# Reading the interface between a minibinder and a TetR family regulator

An arginine projects from one helix of the target, a TetR family transcriptional regulator, and meets both a glutamate and several nonpolar side chains of a 66-residue minibinder. Around it, the site spreads across the target's helices and loops.

Target sequence: MTGTWRHLPATARAIAVTATAAVTAAQARDGQAYDEAVVGLAVDERCGLVLGGVVRLLLEESHPDGLTGDDIRQVLTRCVQGATRWRSDVDPHVVLVLLAGALGVYDPEGDESPPDASALARHAPLLVADLLATTNVPFDDYLAAAFTEIERTERQD

Starting binder: RSARERRYPTPRARRRMIRILQQLLEADPEEVVAEFKTGGLSDEEARRLLEKLHRVARRFIRRLRQ

The predicted pose of the binder on its target:
């Protein structure tokens, strides 16, 4: 028995590989690798669910005394600022939607122009990479925790 | 099926999130616009983002209070 990922079904492992490629490319600020990796993210909505779980976990761990409204704005601003240094297609509204979605507070029916799956896929790894820079914990640990949390939530339905 | 309903099942969890959303709404708009502009947004983009932020917050507060 080895590794947290070896027991996952093939589709979960594929999601993990795709998400890791995109986040790794974002951490490296590698535009070509990033463009290639995000194509796969948009195909399966479960990638968005997993990355949203990762964002939530990172937000909680980086704010152990409790998350505030100022903290949310600071993350939004920092992510946009950092991403625009090497990307020309950053939409701050999409980053806002990703933050709100990760916290469970986004209602697409209240949005005049909700981002589509492609837009969400192009921005989610940027936000994850930004948040990972505030911690020494590797992405794989957050990814494993996100899968566990999603599985627990689905069993309660 | 709404992930929101699973995430805030208790009154305490709902009250905590409402406080966070209220803080977003209560912040000085000119200070927030200035902050967004440090992130590279133009004045018009910053004000538009603030409006979207407020819309998200107000709508979800309403839903949490039912």
């Amino acid at each position: 028995m080895t590794g947290t990922w070896r027991h996952l079904p093939a589709t979960a492992r594929a999601i993990a590989v795709t998400a890791t490629a995109a986040v790794t490319a974002a951490q490296a600020r590698d535009g070509q690798a990033y463009d290639e990796a995000v194509v796969g993210l948009a195909v399966d909505e479960r990638c968005g669910l997993v990355l949203g779980g990762v964002v939530r976990l990172l937000l909680e761990e980086s704010h152990p005394d409790g998350l505030t409204g100022d903290d949310i704005r600071q993350v939004l601003t920092r992510c946009v600022q950092g991403a625009t240094r090497w990307r020309s297609d950053v939409d701050p509204h999409v980053v806002l939607v990703l933050l709100a979605g990760a916290l469970g507070v986004y209602d697409p029916e209240g949005d005049e122009s909700p981002p589509d799956a492609s837009a969400l896929a192009r921005h989610a790894p940027l936000l994850v990479a930004d948040l990972l820079a505030t911690t020494n914990v590797p992405f794989d640990d957050y990814l494993a925790a996100a899968f566990t949390e999603i599985e627990r939530t689905e069993r309660q339905d | 099926r709404s992930a929101r309903e699973r995430r805030y099942p208790t009154p305490r969890a709902r009250r905590r999130m409402i406080r966070i959303l209220q803080q977003l709404l209560e912040a000085d708009p000119e200070e927030v616009v200035a902050e967004f502009k440090t992130g590279g947004l133009s004045d018009e983009e910053a004000r538009r983002l603030l409006e979207k932020l407020h819309r998200v917050a107000r709508r979800f507060i309403r839903r949490l209070r039912q």

Nothing here is measured in a lab: all structures and outcomes are computed.

## R4->M

Is R4->M predicted to bind better or worse than the starting design?

Result: Better; predicted binding improves. In the binder's first helix, R4 has no consistent partner, whereas methionine grazes target G104. So light a contact explains little, though removing a charge from an arginine-rich stretch may help. M4 is carried forward.

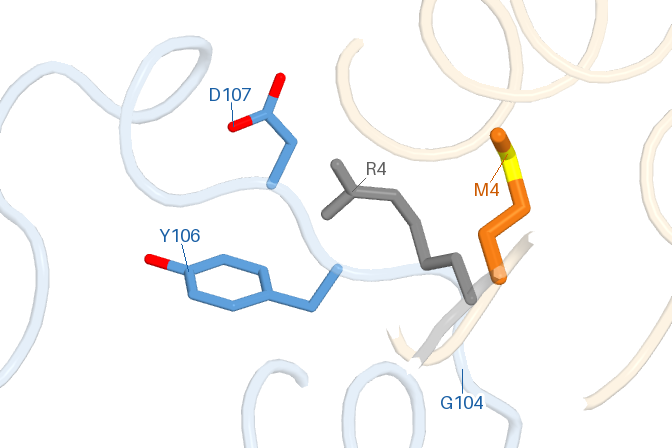
R4->M near target G104, Y106 and D107, with the old side chain gray, the new one orange and target residues blue. Dashes in these pictures mark polar contacts in a single prediction; the text goes by what most predictions agree on, which may be fewer bonds.

## E35->H

Does E35->H reduce how well the binder holds the target?

Result: Yes, the modelled hold is far weaker than in the best design so far. E35, in the binder's third helix, forms a salt bridge with target R73 and rests against T77. Histidine keeps the T77 contact and adds a hydrogen bond there, but that apparently cannot replace the lost charge pair. E35 stays.

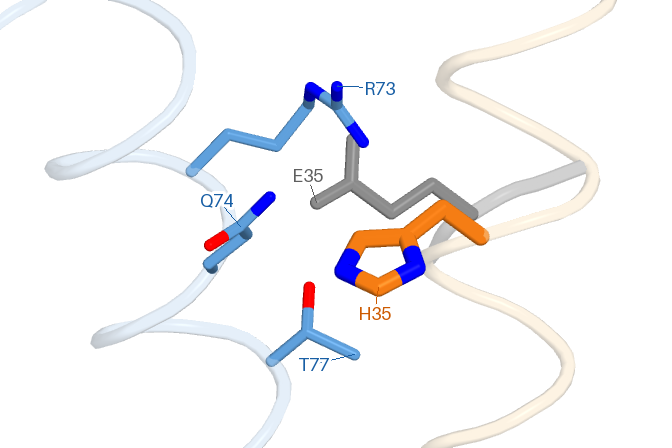
E35->H beside target R73, Q74 and T77.

## R1->H

Would R1->H bind more weakly than the best design so far, or more strongly?

Result: Much more weakly, by prediction. R1, at the binder's tip, makes a salt bridge with target D157. Histidine, shorter and mostly neutral, finds no lasting contact, which suggests that the pairing matters. R1 stays.

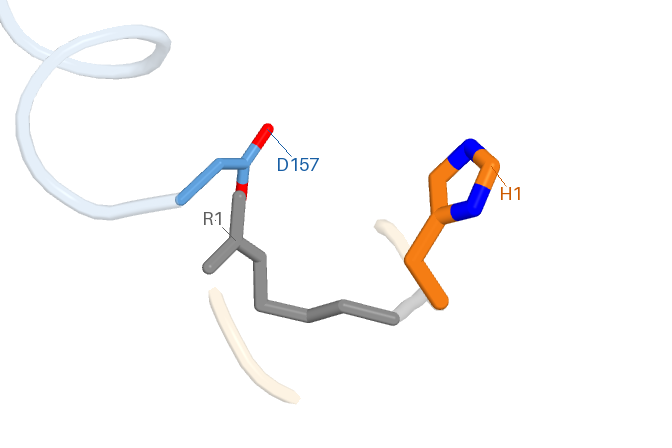
R1->H with target D157.

## F36->R

If you are considering ordering F36->R, should you expect better or worse binding?

Result: Worse; predicted binding drops sharply. From the binder's third helix, F36 lies against target R73 and L76. With arginine there, the binder cannot be placed reliably, so its new contacts are unknown. A positive charge plausibly sits badly between a leucine and another arginine. F36 stays.

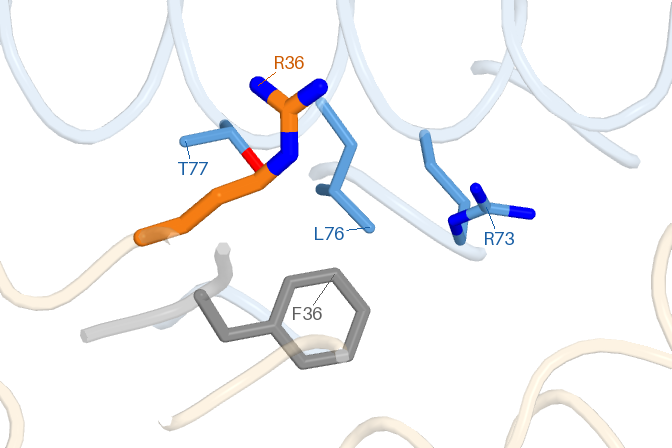
F36->R laid onto the earlier design's pose, with target R73, L76 and T77.

## Y8->F

Does Y8->F loosen the binder's grip?

Result: Yes, the predicted grip is greatly reduced. Y8, in a binder loop, hydrogen-bonds to the backbone of target L103 and touches V105. Phenylalanine lacks the hydroxyl, and the variant has no dependable modelled pose. The missing bond is a tempting explanation, but one substitution cannot establish it. Y8 stays.

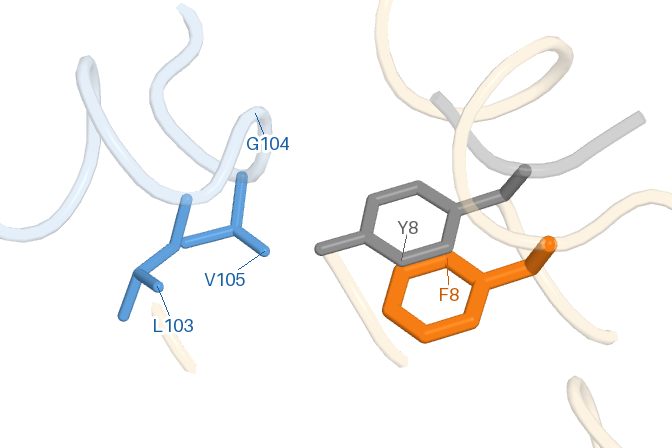
Y8->F near target L103, G104 and V105.

## G39->L

Would G39->L make binding weaker or stronger?

Result: Far weaker, as computed. G39, in the binder's third helix, only skims target T77, V80, Q81 and T84. Leucine presses against the first three and P92.

Elsewhere, binder T38 trades its backbone hydrogen bond to target Q81 for a side-chain one, and binder R7 gains a bond to the backbone of target A102. Binder Y8 and F36 lose contact with target V105 and R73, respectively. The added bulk may be shifting a closely fitted helix. G39 stays.

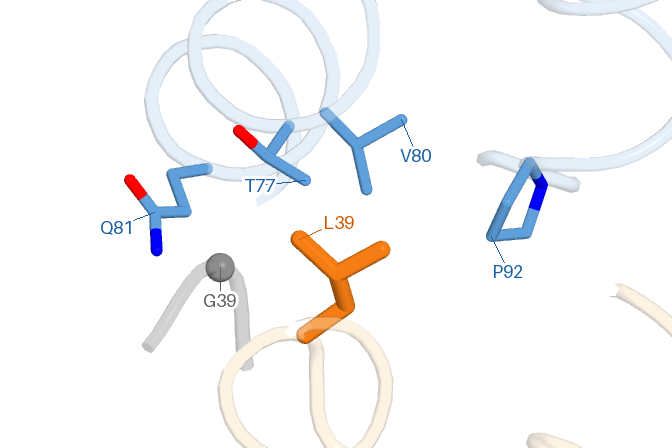
G39->L among target T77, V80, Q81 and P92.

## Q23->R

Does Q23->R bind better or worse than the best design so far?

Result: Worse; expected binding falls a long way. Q23, in the binder's second helix, hydrogen-bonds to the backbone of target G69, while arginine settles on no partner. Binder M17 also loses target V105, and binder R63 loses its salt bridge to target D107. Glutamine's shorter amide probably suits this spot. Q23 stays.

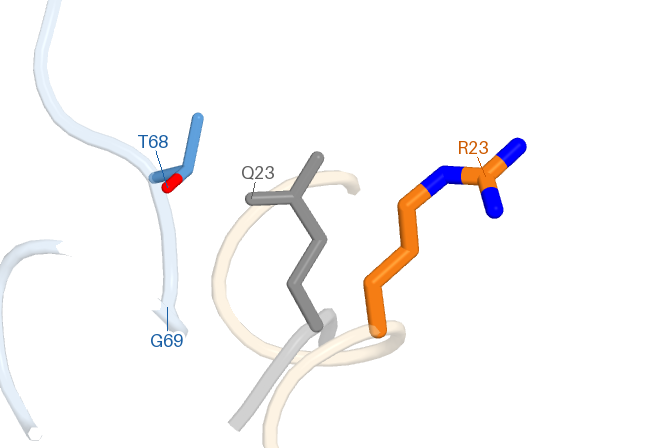
Q23->R beside target T68 and G69.

## I20->Y

Is the hold on the target reduced by I20->Y?

Result: Yes, the computed hold is much poorer. I20, in the binder's second helix, nestles against target loop residues L67 and T68. The tyrosine variant gives no trustworthy pose to inspect, though a large, polar-tipped ring may simply not fit. I20 stays.

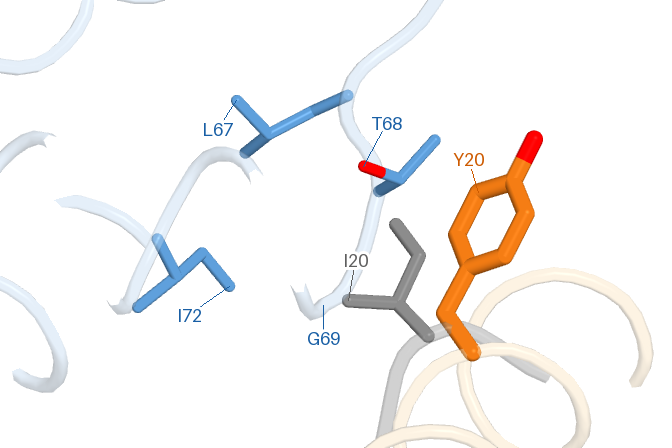
I20->Y laid onto the earlier design's pose, with target L67, T68, G69 and I72.

## E35->D

Would E35->D be a weaker binder or a stronger one?

Result: A far weaker one, according to the prediction. Aspartate preserves the third helix's salt bridge to target R73 but, being one carbon shorter, loses glutamate's contact with T77. Histidine has the opposite deficit, so the position seems to need both charge and reach. E35 stays.

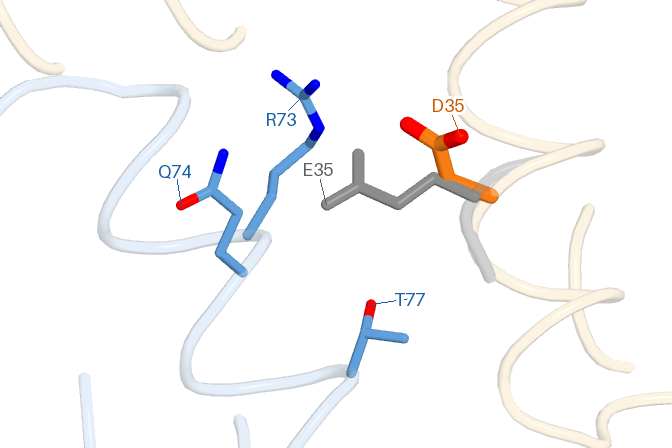
E35->D beside target R73, Q74 and T77.

## A27->R

Should someone ordering A27->R expect binding to improve or drop?

Result: Predicted binding drops steeply. A27, in a binder loop, just brushes target R73. Arginine gains a salt bridge to target D70 but also lies against R73, bringing two positive charges together. Binder F36 and R59 lose their packing against target R73 and D107, respectively. Repulsion and crowding likely outweigh the new bridge. A27 stays.

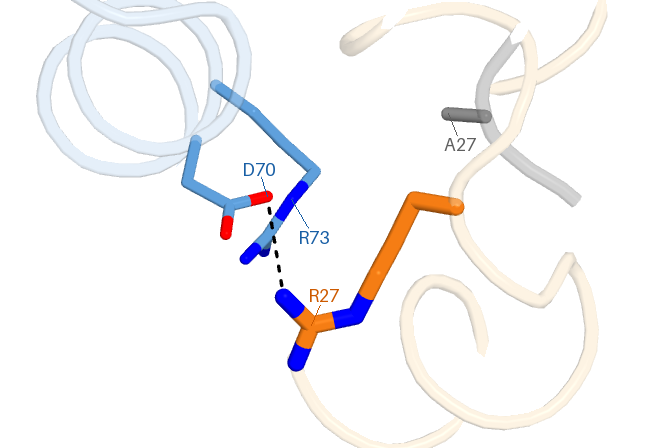
A27->R with target D70 and R73.

## V56->I

Does V56->I weaken the binder's hold?

Result: No, the modelled hold becomes firmer. V56, in the binder's fourth helix, scarcely reaches target A100 and V105. Isoleucine sits against target L96, A100 and Y106, so its extra carbon probably fills spare room on a hydrophobic surface. I56 joins M4 in the best design so far.

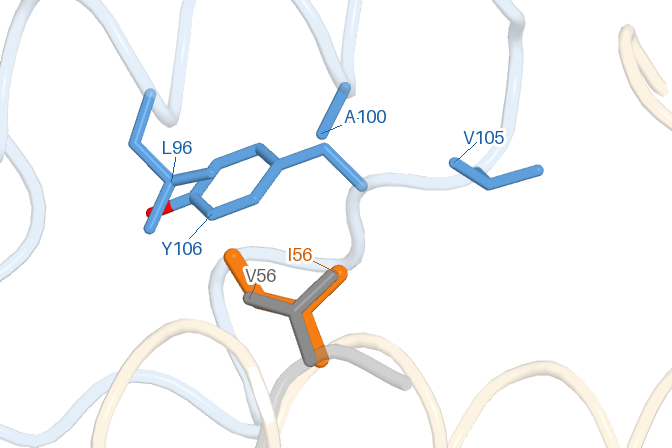
V56->I among target L96, A100, V105 and Y106.

## Y8->D

Would Y8->D bind more weakly or more strongly than the best design so far?

Result: Probably neither; the predictions are roughly equal. Aspartate gives up this loop position's hydrogen bond to target L103 and its contact with V105. Binder R7 leaves the like-charged target R56, and binder E35 loses its packing against target T77. Meanwhile, binder M17, I20 and L21 gain contacts with target L103, T68 and V105, respectively.

These shifts may balance out. The tyrosine's hydrogen bond is therefore dispensable, at least with I56 present, and the contacts do not explain why phenylalanine fares so poorly. Y8 stays.

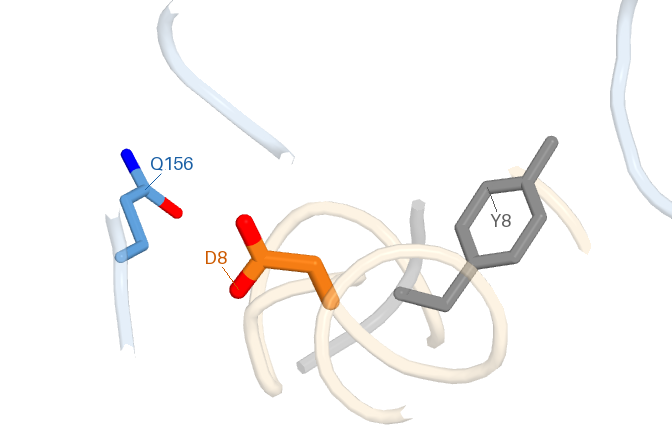
Y8->D near target Q156, with the old binder laid onto the new pose.

## L21->V

Is binding better or worse with L21->V?

Result: Neither; it is predicted to be about the same. L21, in the binder's second helix, has no persistent target contact. Valine touches target V105, while binder F60 loses target G104, perhaps an even trade. L21 stays.

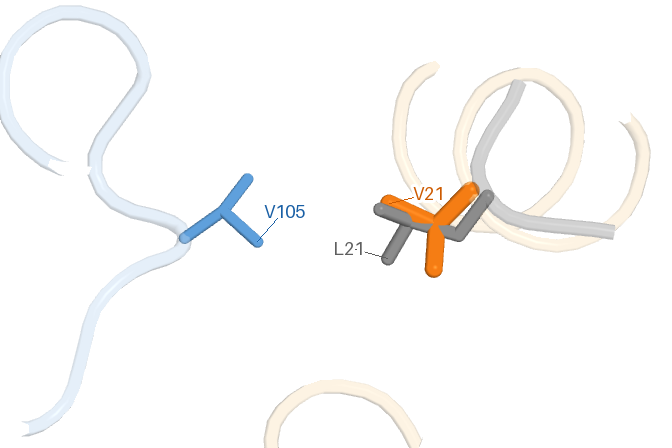
L21->V beside target V105.

## F60->A

Does F60->A reduce the binder's grip on the target?

Result: No, the predicted grip tightens. F60, in the binder's fourth helix, covers target G104 and V105, and alanine keeps only V105. However, binder M4, L49 and K52 gain contacts with target V105, H93 and L96, respectively, although binder R55 loses a salt bridge to target E112. Removing the ring may let the helix seat more closely. A60 is carried forward with M4 and I56.

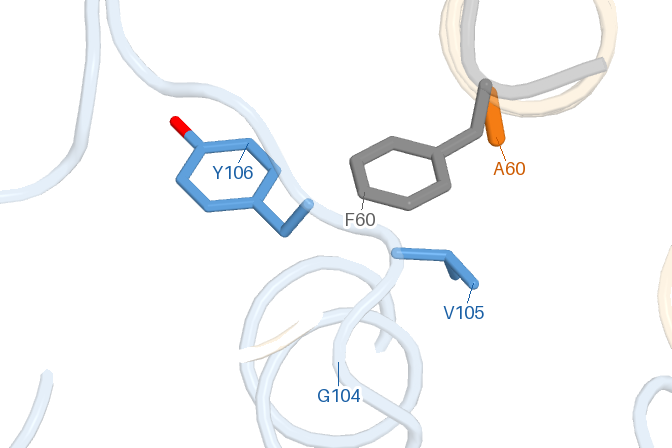
F60->A near target G104, V105 and Y106.

## R63->S

Would R63->S weaken binding or strengthen it?

Result: Probably neither; computed binding is roughly level. R63, in the binder's fourth helix, leans on target D107 and forms a salt bridge with it. Serine does neither. Binder R59 also pairs with that aspartate, which may make the second bridge redundant. R63 stays.

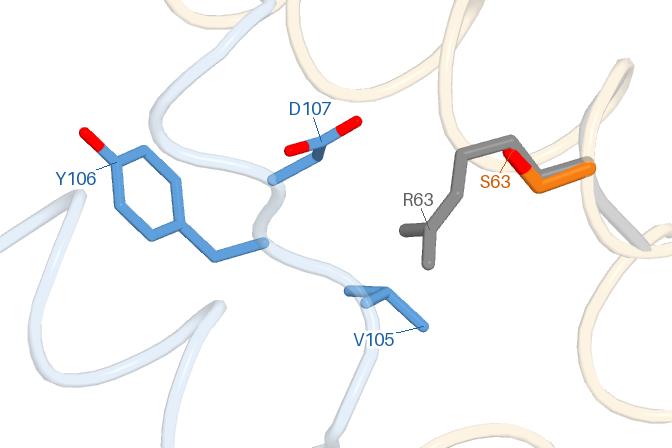
R63->S near target V105, Y106 and D107.

## R7->F

Does R7->F lessen the hold on the target?

Result: No, the expected hold is essentially unaffected. R7, in the binder's first helix, lies against target R56 despite their like charges. Phenylalanine removes that repulsion and touches target R56, L103 and G104. The contacts do not explain why this brings no gain. R7 stays.

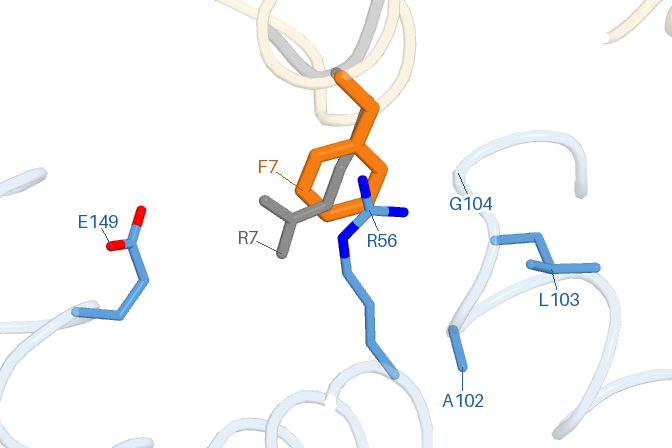
R7->F with target R56, A102, L103, G104 and E149.

## R4->M + V56->I + F60->A

The best design overall carries these three edits. It is predicted to bind far better than the start, and its interface is modelled with confidence.

Final binder: RSAMERRYPTPRARRRMIRILQQLLEADPEEVVAEFKTGGLSDEEARRLLEKLHRIARRAIRRLRQ

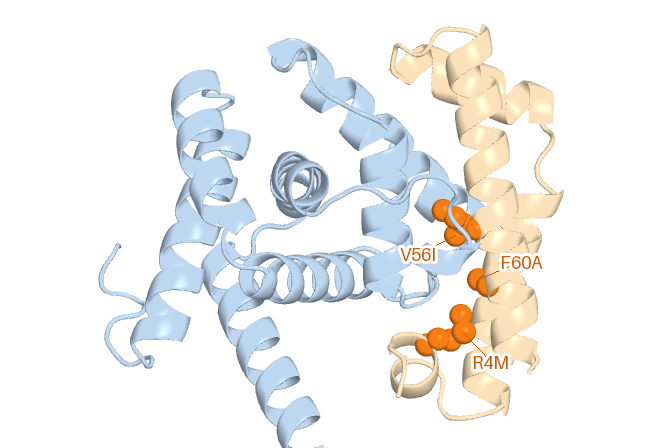
The whole final complex, with the target pale blue, the binder pale orange and the side chains from R4->M + V56->I + F60->A as orange spheres.

## What this target wants from a binder

Around target R73, the predictions favor a glutamate at binder position 35, which pairs with the arginine and also reaches target T77. They prefer nonpolar F36 and small A27 on the binder, and disfavor arginine at either position. Nearby, they favor binder I20 against target L67 and T68, the amide of binder Q23 at the backbone of target G69, and glycine over leucine at binder position 39.

Along the target surface from L96 to Y106, they favor nonpolar side chains matched to the space: isoleucine over valine at binder position 56, but alanine over phenylalanine at 60. Methionine is preferred to arginine at 4.

Salt bridges appear unequal in value: binder R1 is worth keeping for target D157, whereas binder R63 can be spared with R59 present. Binder positions 7 and 21 tolerate the edits tried, and position 8 accepts tyrosine or aspartate although phenylalanine fares badly. Overall, the predictions argue against added positive charge beside target R73, bulk where the chains already lie close, and new contacts that come at the cost of the fit around that arginine.